Changes to a minibinder against a bacterial HicA family toxin

The target, an addiction module toxin of the HicA family: MLTDSREIIRRLEREGWALVRSKGSHRQYKHPTKVGRITVAHPKKNIPPKTAADIYRQAGWPKD

The starting design, a helical minibinder of 89 residues: MSLAQKVANAVDTVYEAARESKDPELRAILRRLRRVLRKDLTRALQVQLRLFRRRMRRIDRESGLYRMAQGLASLIERELRRRGVPPSQ

Co-folded model of the target and the binder:
Amino acid sequence: MLTDSREIIRRLEREGWALVRSKGSHRQYKHPTKVGRITVAHPKKNIPPKTAADIYRQAGWPKD
Amino acid sequence: MSLAQKVANAVDTVYEAARESKDPELRAILRRLRRVLRKDLTRALQVQLRLFRRRMRRIDRESGLYRMAQGLASLIERELRRRGVPPSQ
């Protein structure tokens, strides 16, 4: 499971999510055809596992 | 939700991303896309899709914004096909 915000953001962007709001260290991402909004703390080397798992669920990524 | 509504939602989403990336030309095209979608103007939608695709060539191809824009273009093409318009070039 990815926990580095740079790797998570890179994957989100590869899959068509784009930054729609940046406030402080928090970045919000949306996708044109998927519902919901994903918030990523950035930069953050070690996003807590529960938070990373929530990002995975929101992005539709298989758990690993 | 209808395909037309999905397209409209996607236009609004790409507009948010274009605003965050400070791209006023892209925002202007997206405002026109939203207007022609609201007014159900099929030929105008075809014109705006061509302009949108041309503007996309100036966006970093590795960016999330570019990929998001590709998704919107595909949705607009599906909506045009639903309206009976053949795929444009």

The site on the target covers the end of a helix (Glu13 to Glu15), a strand (Ala18 to Ser22), Lys30 on another strand, and a loop carrying His31, Pro32, Thr33 and Arg37. The starting binder meets it with Ala10, Thr13, Glu16 and Glu20 from helix 1, and Arg67, Met68 and Leu75 from helix 4.

Nothing here is measured experimentally: structures and binding effects alike are computational predictions. Each candidate is made from, and compared with, the best design so far, called the incumbent.

1. What happens when the binder takes A10R and G64S? Prediction: Computed binding goes down sharply. In the starting design, binder Ala10 rests against target Pro32, while binder Gly64 in helix 4 grazes target Glu13, Gly16, Trp17 and Ala18. The candidate cannot be placed reliably on the target. Larger side chains may crowd these spots, but the two effects cannot be separated.

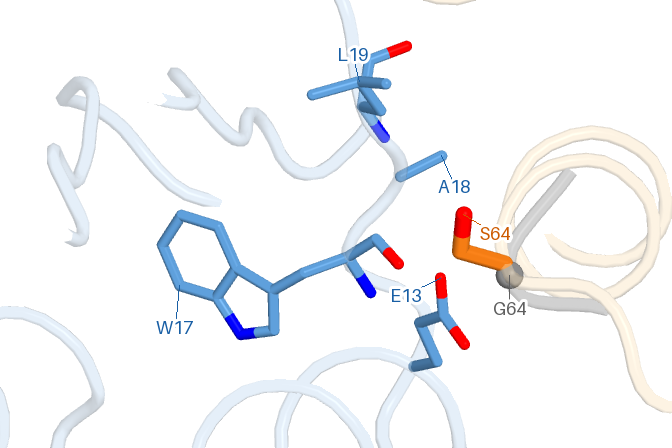
G64S, overlaid on the earlier design's pose near target Glu13, Trp17, Ala18 and Leu19, with the old side chain gray, the new one orange and target residues blue. The close-ups each come from a single predicted structure, whose polar contacts are dashed; the description keeps to bonds found in a majority of the models.

2. How does L33A, in binder helix 2, affect the design? Prediction: It is expected to hurt badly. Binder Leu33 has no lasting contact with the target, yet shortening it leaves the binding mode uncertain. The contacts do not explain this; the leucine may help hold the binder's helices together.

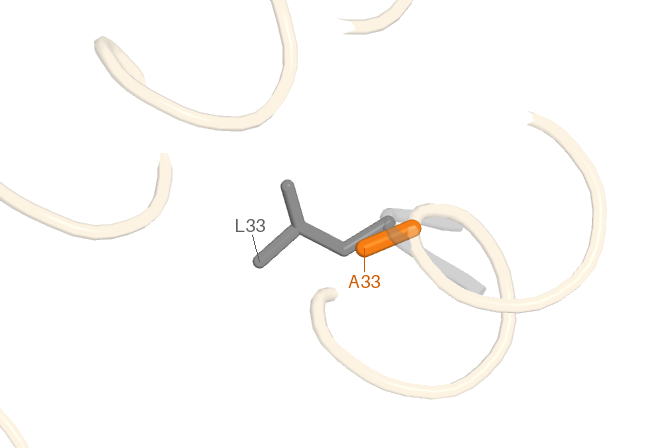
L33A, with no target residue close enough to draw.

3. What follows from Y15R, L45F and R67N together? Prediction: The modelled interface improves greatly, and all three changes pass into a new incumbent. Binder Arg67 lies against target Arg14 and hydrogen-bonds to its backbone, whereas Asn67 bonds to the backbone of target Glu13. A short, neutral amide may suit this helix end better than a positive charge beside another arginine. Binder positions 15 and 45 make no steady target contact before or after, but could contribute indirectly.

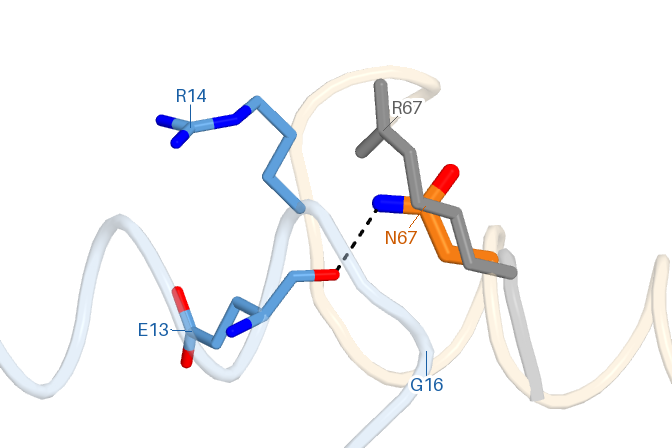
R67N beside target Glu13, Arg14 and Gly16.

4. How does a candidate with E20M, G64H and M68I fare? Prediction: The combination is predicted to be severely damaging. In the incumbent, binder Glu20 lies along target Leu19, Val20 and Arg21, and binder Met68 touches target Ala18, His31 and Pro32. No dependable bound structure emerges for the candidate. Branched isoleucine may fit less well than flexible methionine, or histidine may need more room than binder position 64 offers.

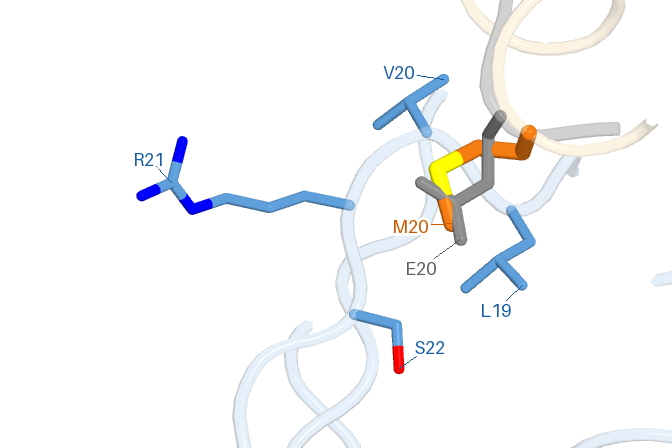
E20M beside target Leu19, Val20, Arg21 and Ser22.

5. What does G71I do in binder helix 4? Prediction: Computed binding goes up, and this candidate becomes the incumbent. Binder Gly71 has no steady partner, but Ile71 reaches target Pro32. Covering more of the proline ring with a nonpolar side chain plausibly explains the gain, and replacing glycine may also steady the helix. Elsewhere, binder Glu16 regains a salt bridge to target Arg37 seen in the starting design.

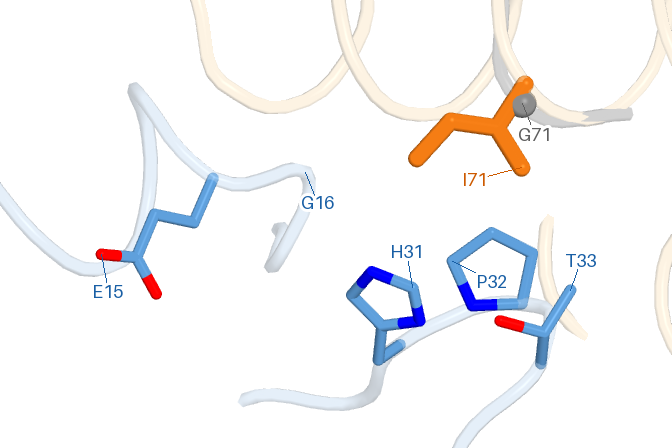
G71I with target Glu15, Gly16, His31, Pro32 and Thr33.

6. What is the effect of E16Y in binder helix 1? Prediction: The modelled interface deteriorates greatly. Binder Glu16 touches target Val20 and Lys30 and forms salt bridges with Lys30 and Arg37. Tyrosine keeps only the Val20 contact, and binder Glu20 also loses its hold on target Leu19, Val20 and Arg21. Charge pairing, which a neutral ring cannot supply, seems to position this stretch of helix.

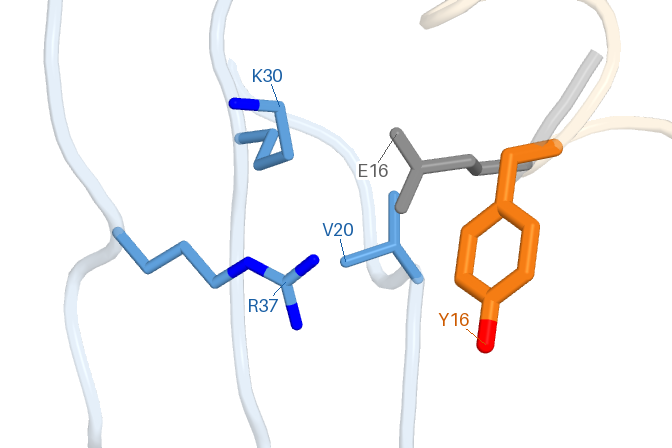
E16Y near target Val20, Lys30 and Arg37.

7. Where do E16I, E20D and I71S leave the binder? Prediction: Together they are expected to hurt severely. The changes remove the charge that pairs with target Lys30 and Arg37, shorten the side chain lying along the target strand, and put a small polar group beside target Pro32. Any of these could matter, and the candidate's placement is too uncertain to show new contacts.

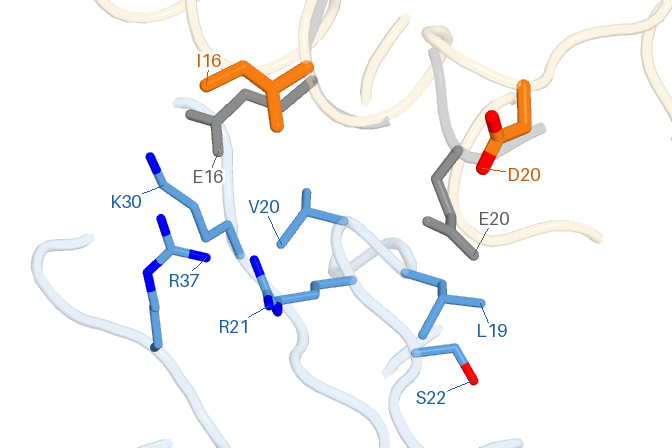
E16I and E20D, overlaid on the earlier pose, with target Leu19 to Ser22, Lys30 and Arg37.

8. What comes of pairing A17M with E20Y? Prediction: Computed binding drops steeply. Binder Ala17 only brushes target Ala18, Leu19 and Val20, and binder Glu20, a helical turn away, rests on the same strand. With both enlarged, no trustworthy complex is found. The added bulk may hold helix 1 off the strand, though neither change is tested alone.

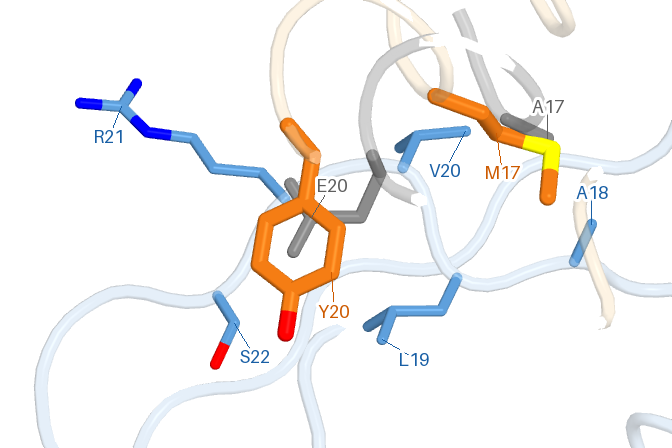
A17M and E20Y beside target Ala18 to Ser22.

9. How does the design respond to G64F alone? Prediction: The change is predicted to be highly damaging. Binder Gly64 skims target Glu13, Gly16, Trp17 and Ala18, and with phenylalanine there the binder has no well-defined position. The glycine's light contact probably reflects a close approach with little room for a side chain, rather than a pocket waiting to be filled.

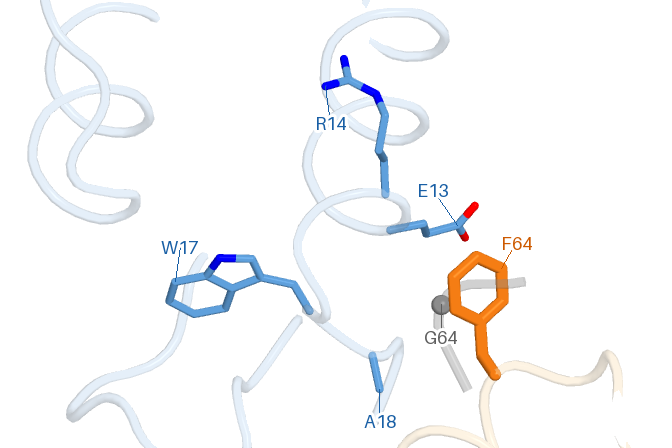
G64F near target Glu13, Arg14, Trp17 and Ala18.

10. What results from T13I, L65E and N67R? Prediction: Computed binding falls far below the incumbent's. Binder Thr13 contacts target Lys30 and Pro32, binder Leu65 lightly touches target Ala18, and binder Asn67 bonds to the backbone of target Glu13. Their replacements cannot be located with confidence. Arg67 is compatible with a bound arrangement in the starting design, so the other changes may be more disruptive, but none is isolated here.

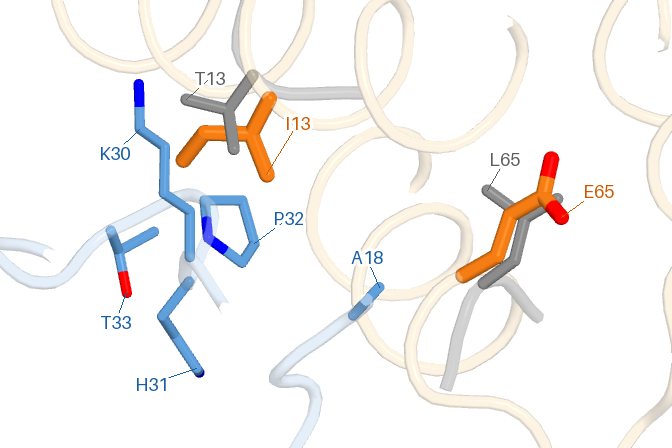
T13I and L65E, overlaid on the earlier pose, with target Ala18 and Lys30 to Thr33.

11. What does T13L do by itself? Prediction: It is expected to hurt. Binder Leu13 keeps threonine's contacts with target Lys30 and Pro32 and adds Val20 and His31. However, binder Ala10 loses target Pro32, and binder Glu16 loses both its packing and its salt bridge with target Lys30. The larger side chain appears to gain contacts at its neighbours' expense.

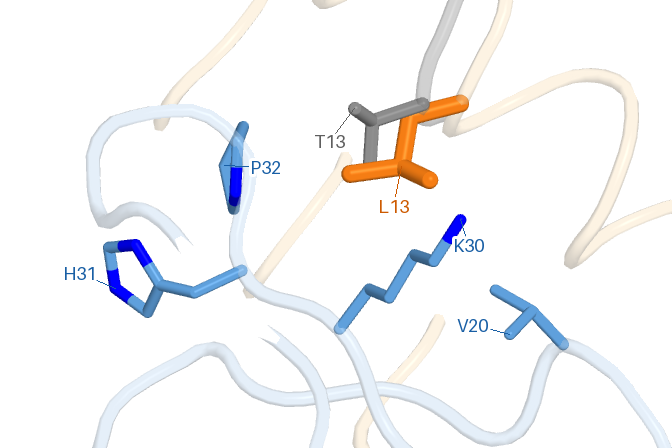
T13L among target Val20, Lys30, His31 and Pro32.

12. How do N67L and L75E, both in binder helix 4, play out? Prediction: The modelled interface deteriorates sharply. Binder Leu67 lies against target Arg14, Glu15 and Gly16, but its side chain cannot make asparagine's hydrogen bond to target Glu13. Binder Glu75 still touches target Thr33, as the leucine does. Binder Glu16 also loses its packing against target Lys30 and its salt bridge to Arg37. The lost polar interactions may outweigh the new packing, with either change potentially responsible.

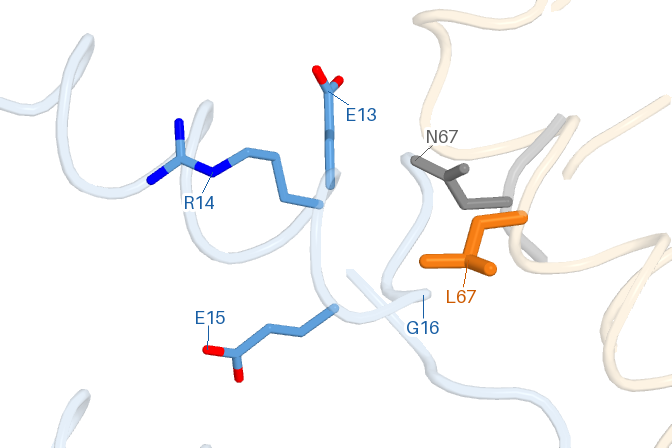
N67L beside target Glu13, Arg14, Glu15 and Gly16.

13. What happens with E20W, G64V and L65Y? Prediction: This set is predicted to be very damaging. Binder Trp20 spans target Leu19 to Ser22 and hydrogen-bonds to the Val20 backbone, while binder Val64 presses on target Glu13 and Ala18. Meanwhile, binder Tyr65 lacks leucine's faint touch on target Ala18, binder Glu16 stops packing against target Lys30, and binder Met68 leaves target His31. The bulkier residues may shift the binder out of a better overall fit.

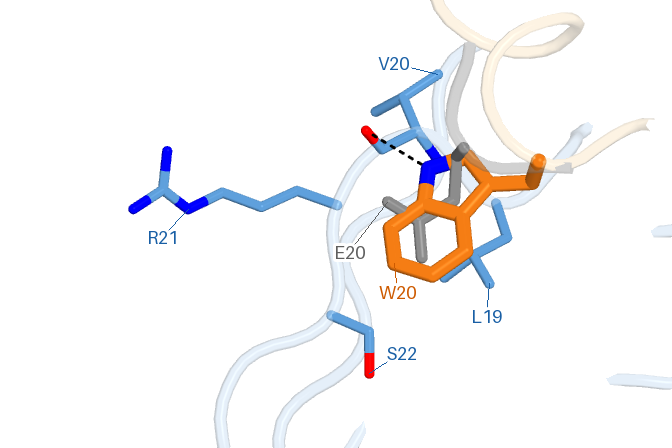
E20W with target Leu19, Val20, Arg21 and Ser22.

14. What is the outcome of T13E? Prediction: Computed binding goes down. Binder Glu13 retains the contacts with target Lys30 and Pro32 and adds a salt bridge to Lys30, but binder Glu16 no longer packs against that lysine. As with leucine, a longer side chain at position 13 seems to disturb its neighbour, even when it brings a complementary charge.

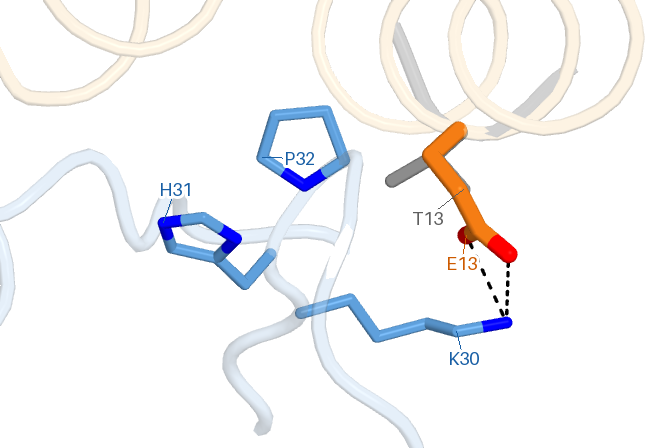
T13E near target Lys30, His31 and Pro32.

15. How does binder helix 1 take A10Y, R19H and E20Q? Prediction: The trio is expected to hurt a great deal. In the incumbent, binder Ala10 meets target Pro32, binder Glu20 meets the target strand, and binder Arg19 has no regular target partner. The candidate yields no convincing bound arrangement. Crowding by tyrosine, or the loss of a negative charge near target Arg21, could be the cause.

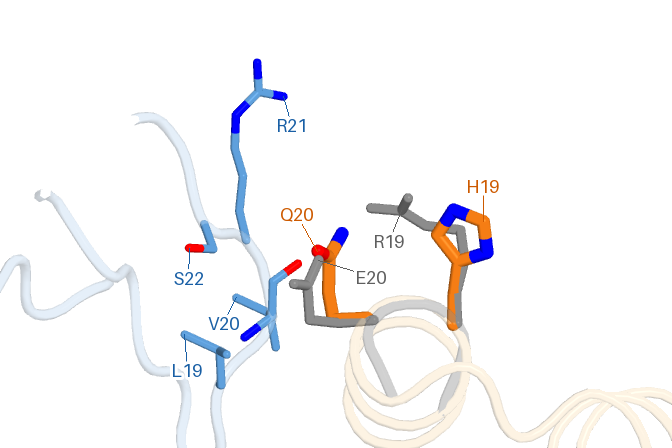
E20Q and R19H, overlaid on the earlier pose, near target Leu19 to Ser22.

16. What does K39R, in binder helix 2, do? Prediction: It is predicted to be tolerated, with computed binding about the same, and the incumbent keeps Lys39. Neither side chain engages the target steadily, and the swap preserves the positive charge, which is consistent with a neutral result.

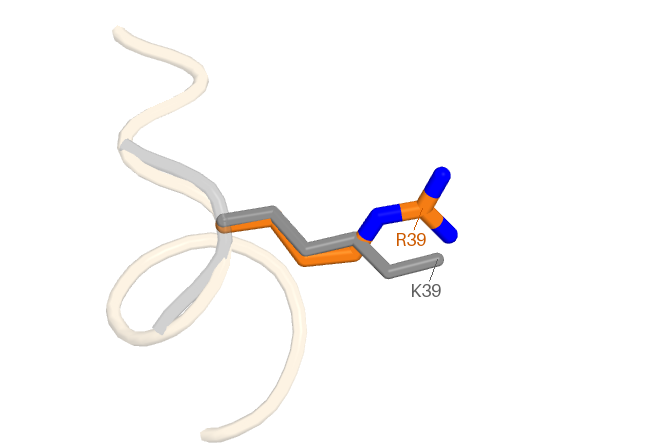
K39R, with no target residue near enough to show.

17. How does A10M fare on its own? Prediction: There is a large fall in computed binding. Binder Ala10 sets its methyl group against target Pro32, whereas methionine leaves the binder without a reliable placement. The candidates carrying arginine or tyrosine here behave similarly, suggesting that space is tight whatever the side chain's chemistry.

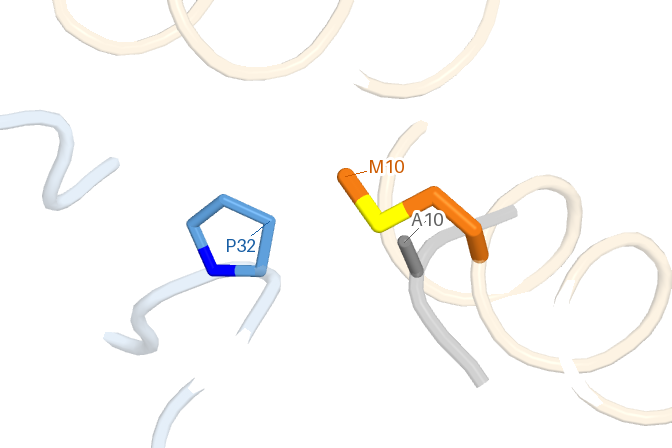
A10M beside target Pro32.

18. What follows from K6R and D40G? Prediction: The pair is predicted to be advantageous, and both changes are kept. Binder position 6 in helix 1 and position 40 in a loop have no persistent target contact before or after, so direct contacts do not account for the gain. An effect on the binder's own shape is possible, but neither change can be credited individually.

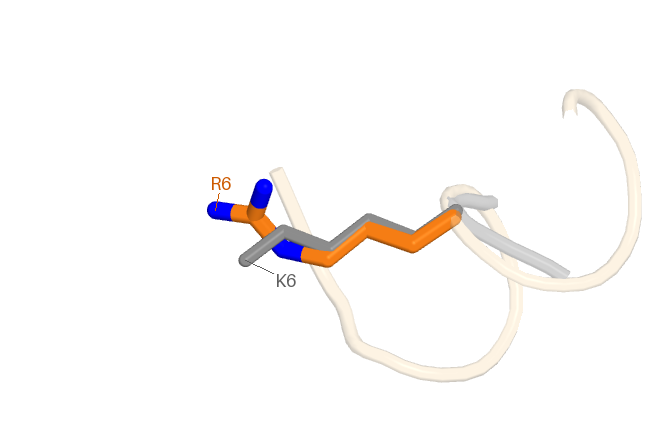
K6R, with no target residue within drawing range.

The best design overall is candidate 18, which carries K6R, Y15R, D40G, L45F, R67N and G71I. Its interface is confidently modelled, and its computed binding is far better than the starting design's.

Its sequence: MSLAQRVANAVDTVREAARESKDPELRAILRRLRRVLRKGLTRAFQVQLRLFRRRMRRIDRESGLYNMAQILASLIERELRRRGVPPSQ

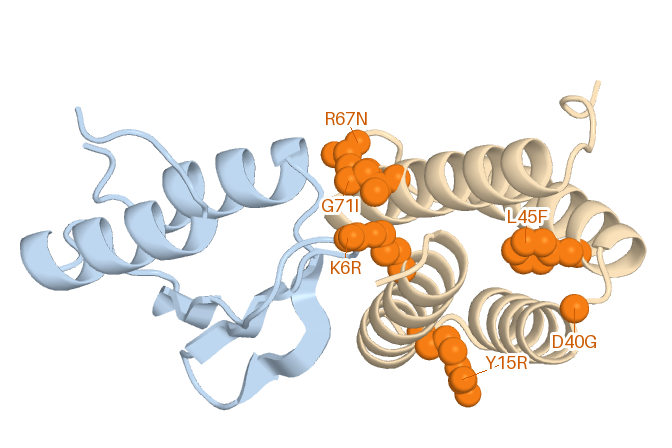
The whole final complex, with the target pale blue, the binder pale orange and side chains that differ from the start as orange spheres.

What does this target want from a binder? The predictions favor a closely fitted, largely nonpolar surface around target Pro32. Binder helix 1 supplies small side chains, Ala10 and Thr13, and helix 4 supplies larger hydrophobic ones, Met68 and Ile71, with Leu75 against neighbouring target Thr33. Of these, Ile71 is the one introduced by a single change that raises computed binding.

Around that patch, the predictions favor polar partners. Binder Glu16 provides a negative charge for target Lys30; its salt bridge to target Arg37 comes and goes and is absent from the final model. Binder Glu20 lies along target Leu19 to Arg21, and binder Asn67 offers a hydrogen bond to the backbone of target Glu13. The evidence for binder positions 20, 67, 68 and 75 is less direct, because they change only in combinations.

The predictions argue against enlarging binder Ala10, Thr13 or Gly64, replacing Glu16 with an uncharged residue, or trimming Leu33, even though it lies outside the interface. They favor added contacts that leave the existing ones in place, especially those between binder Glu16 and target Lys30.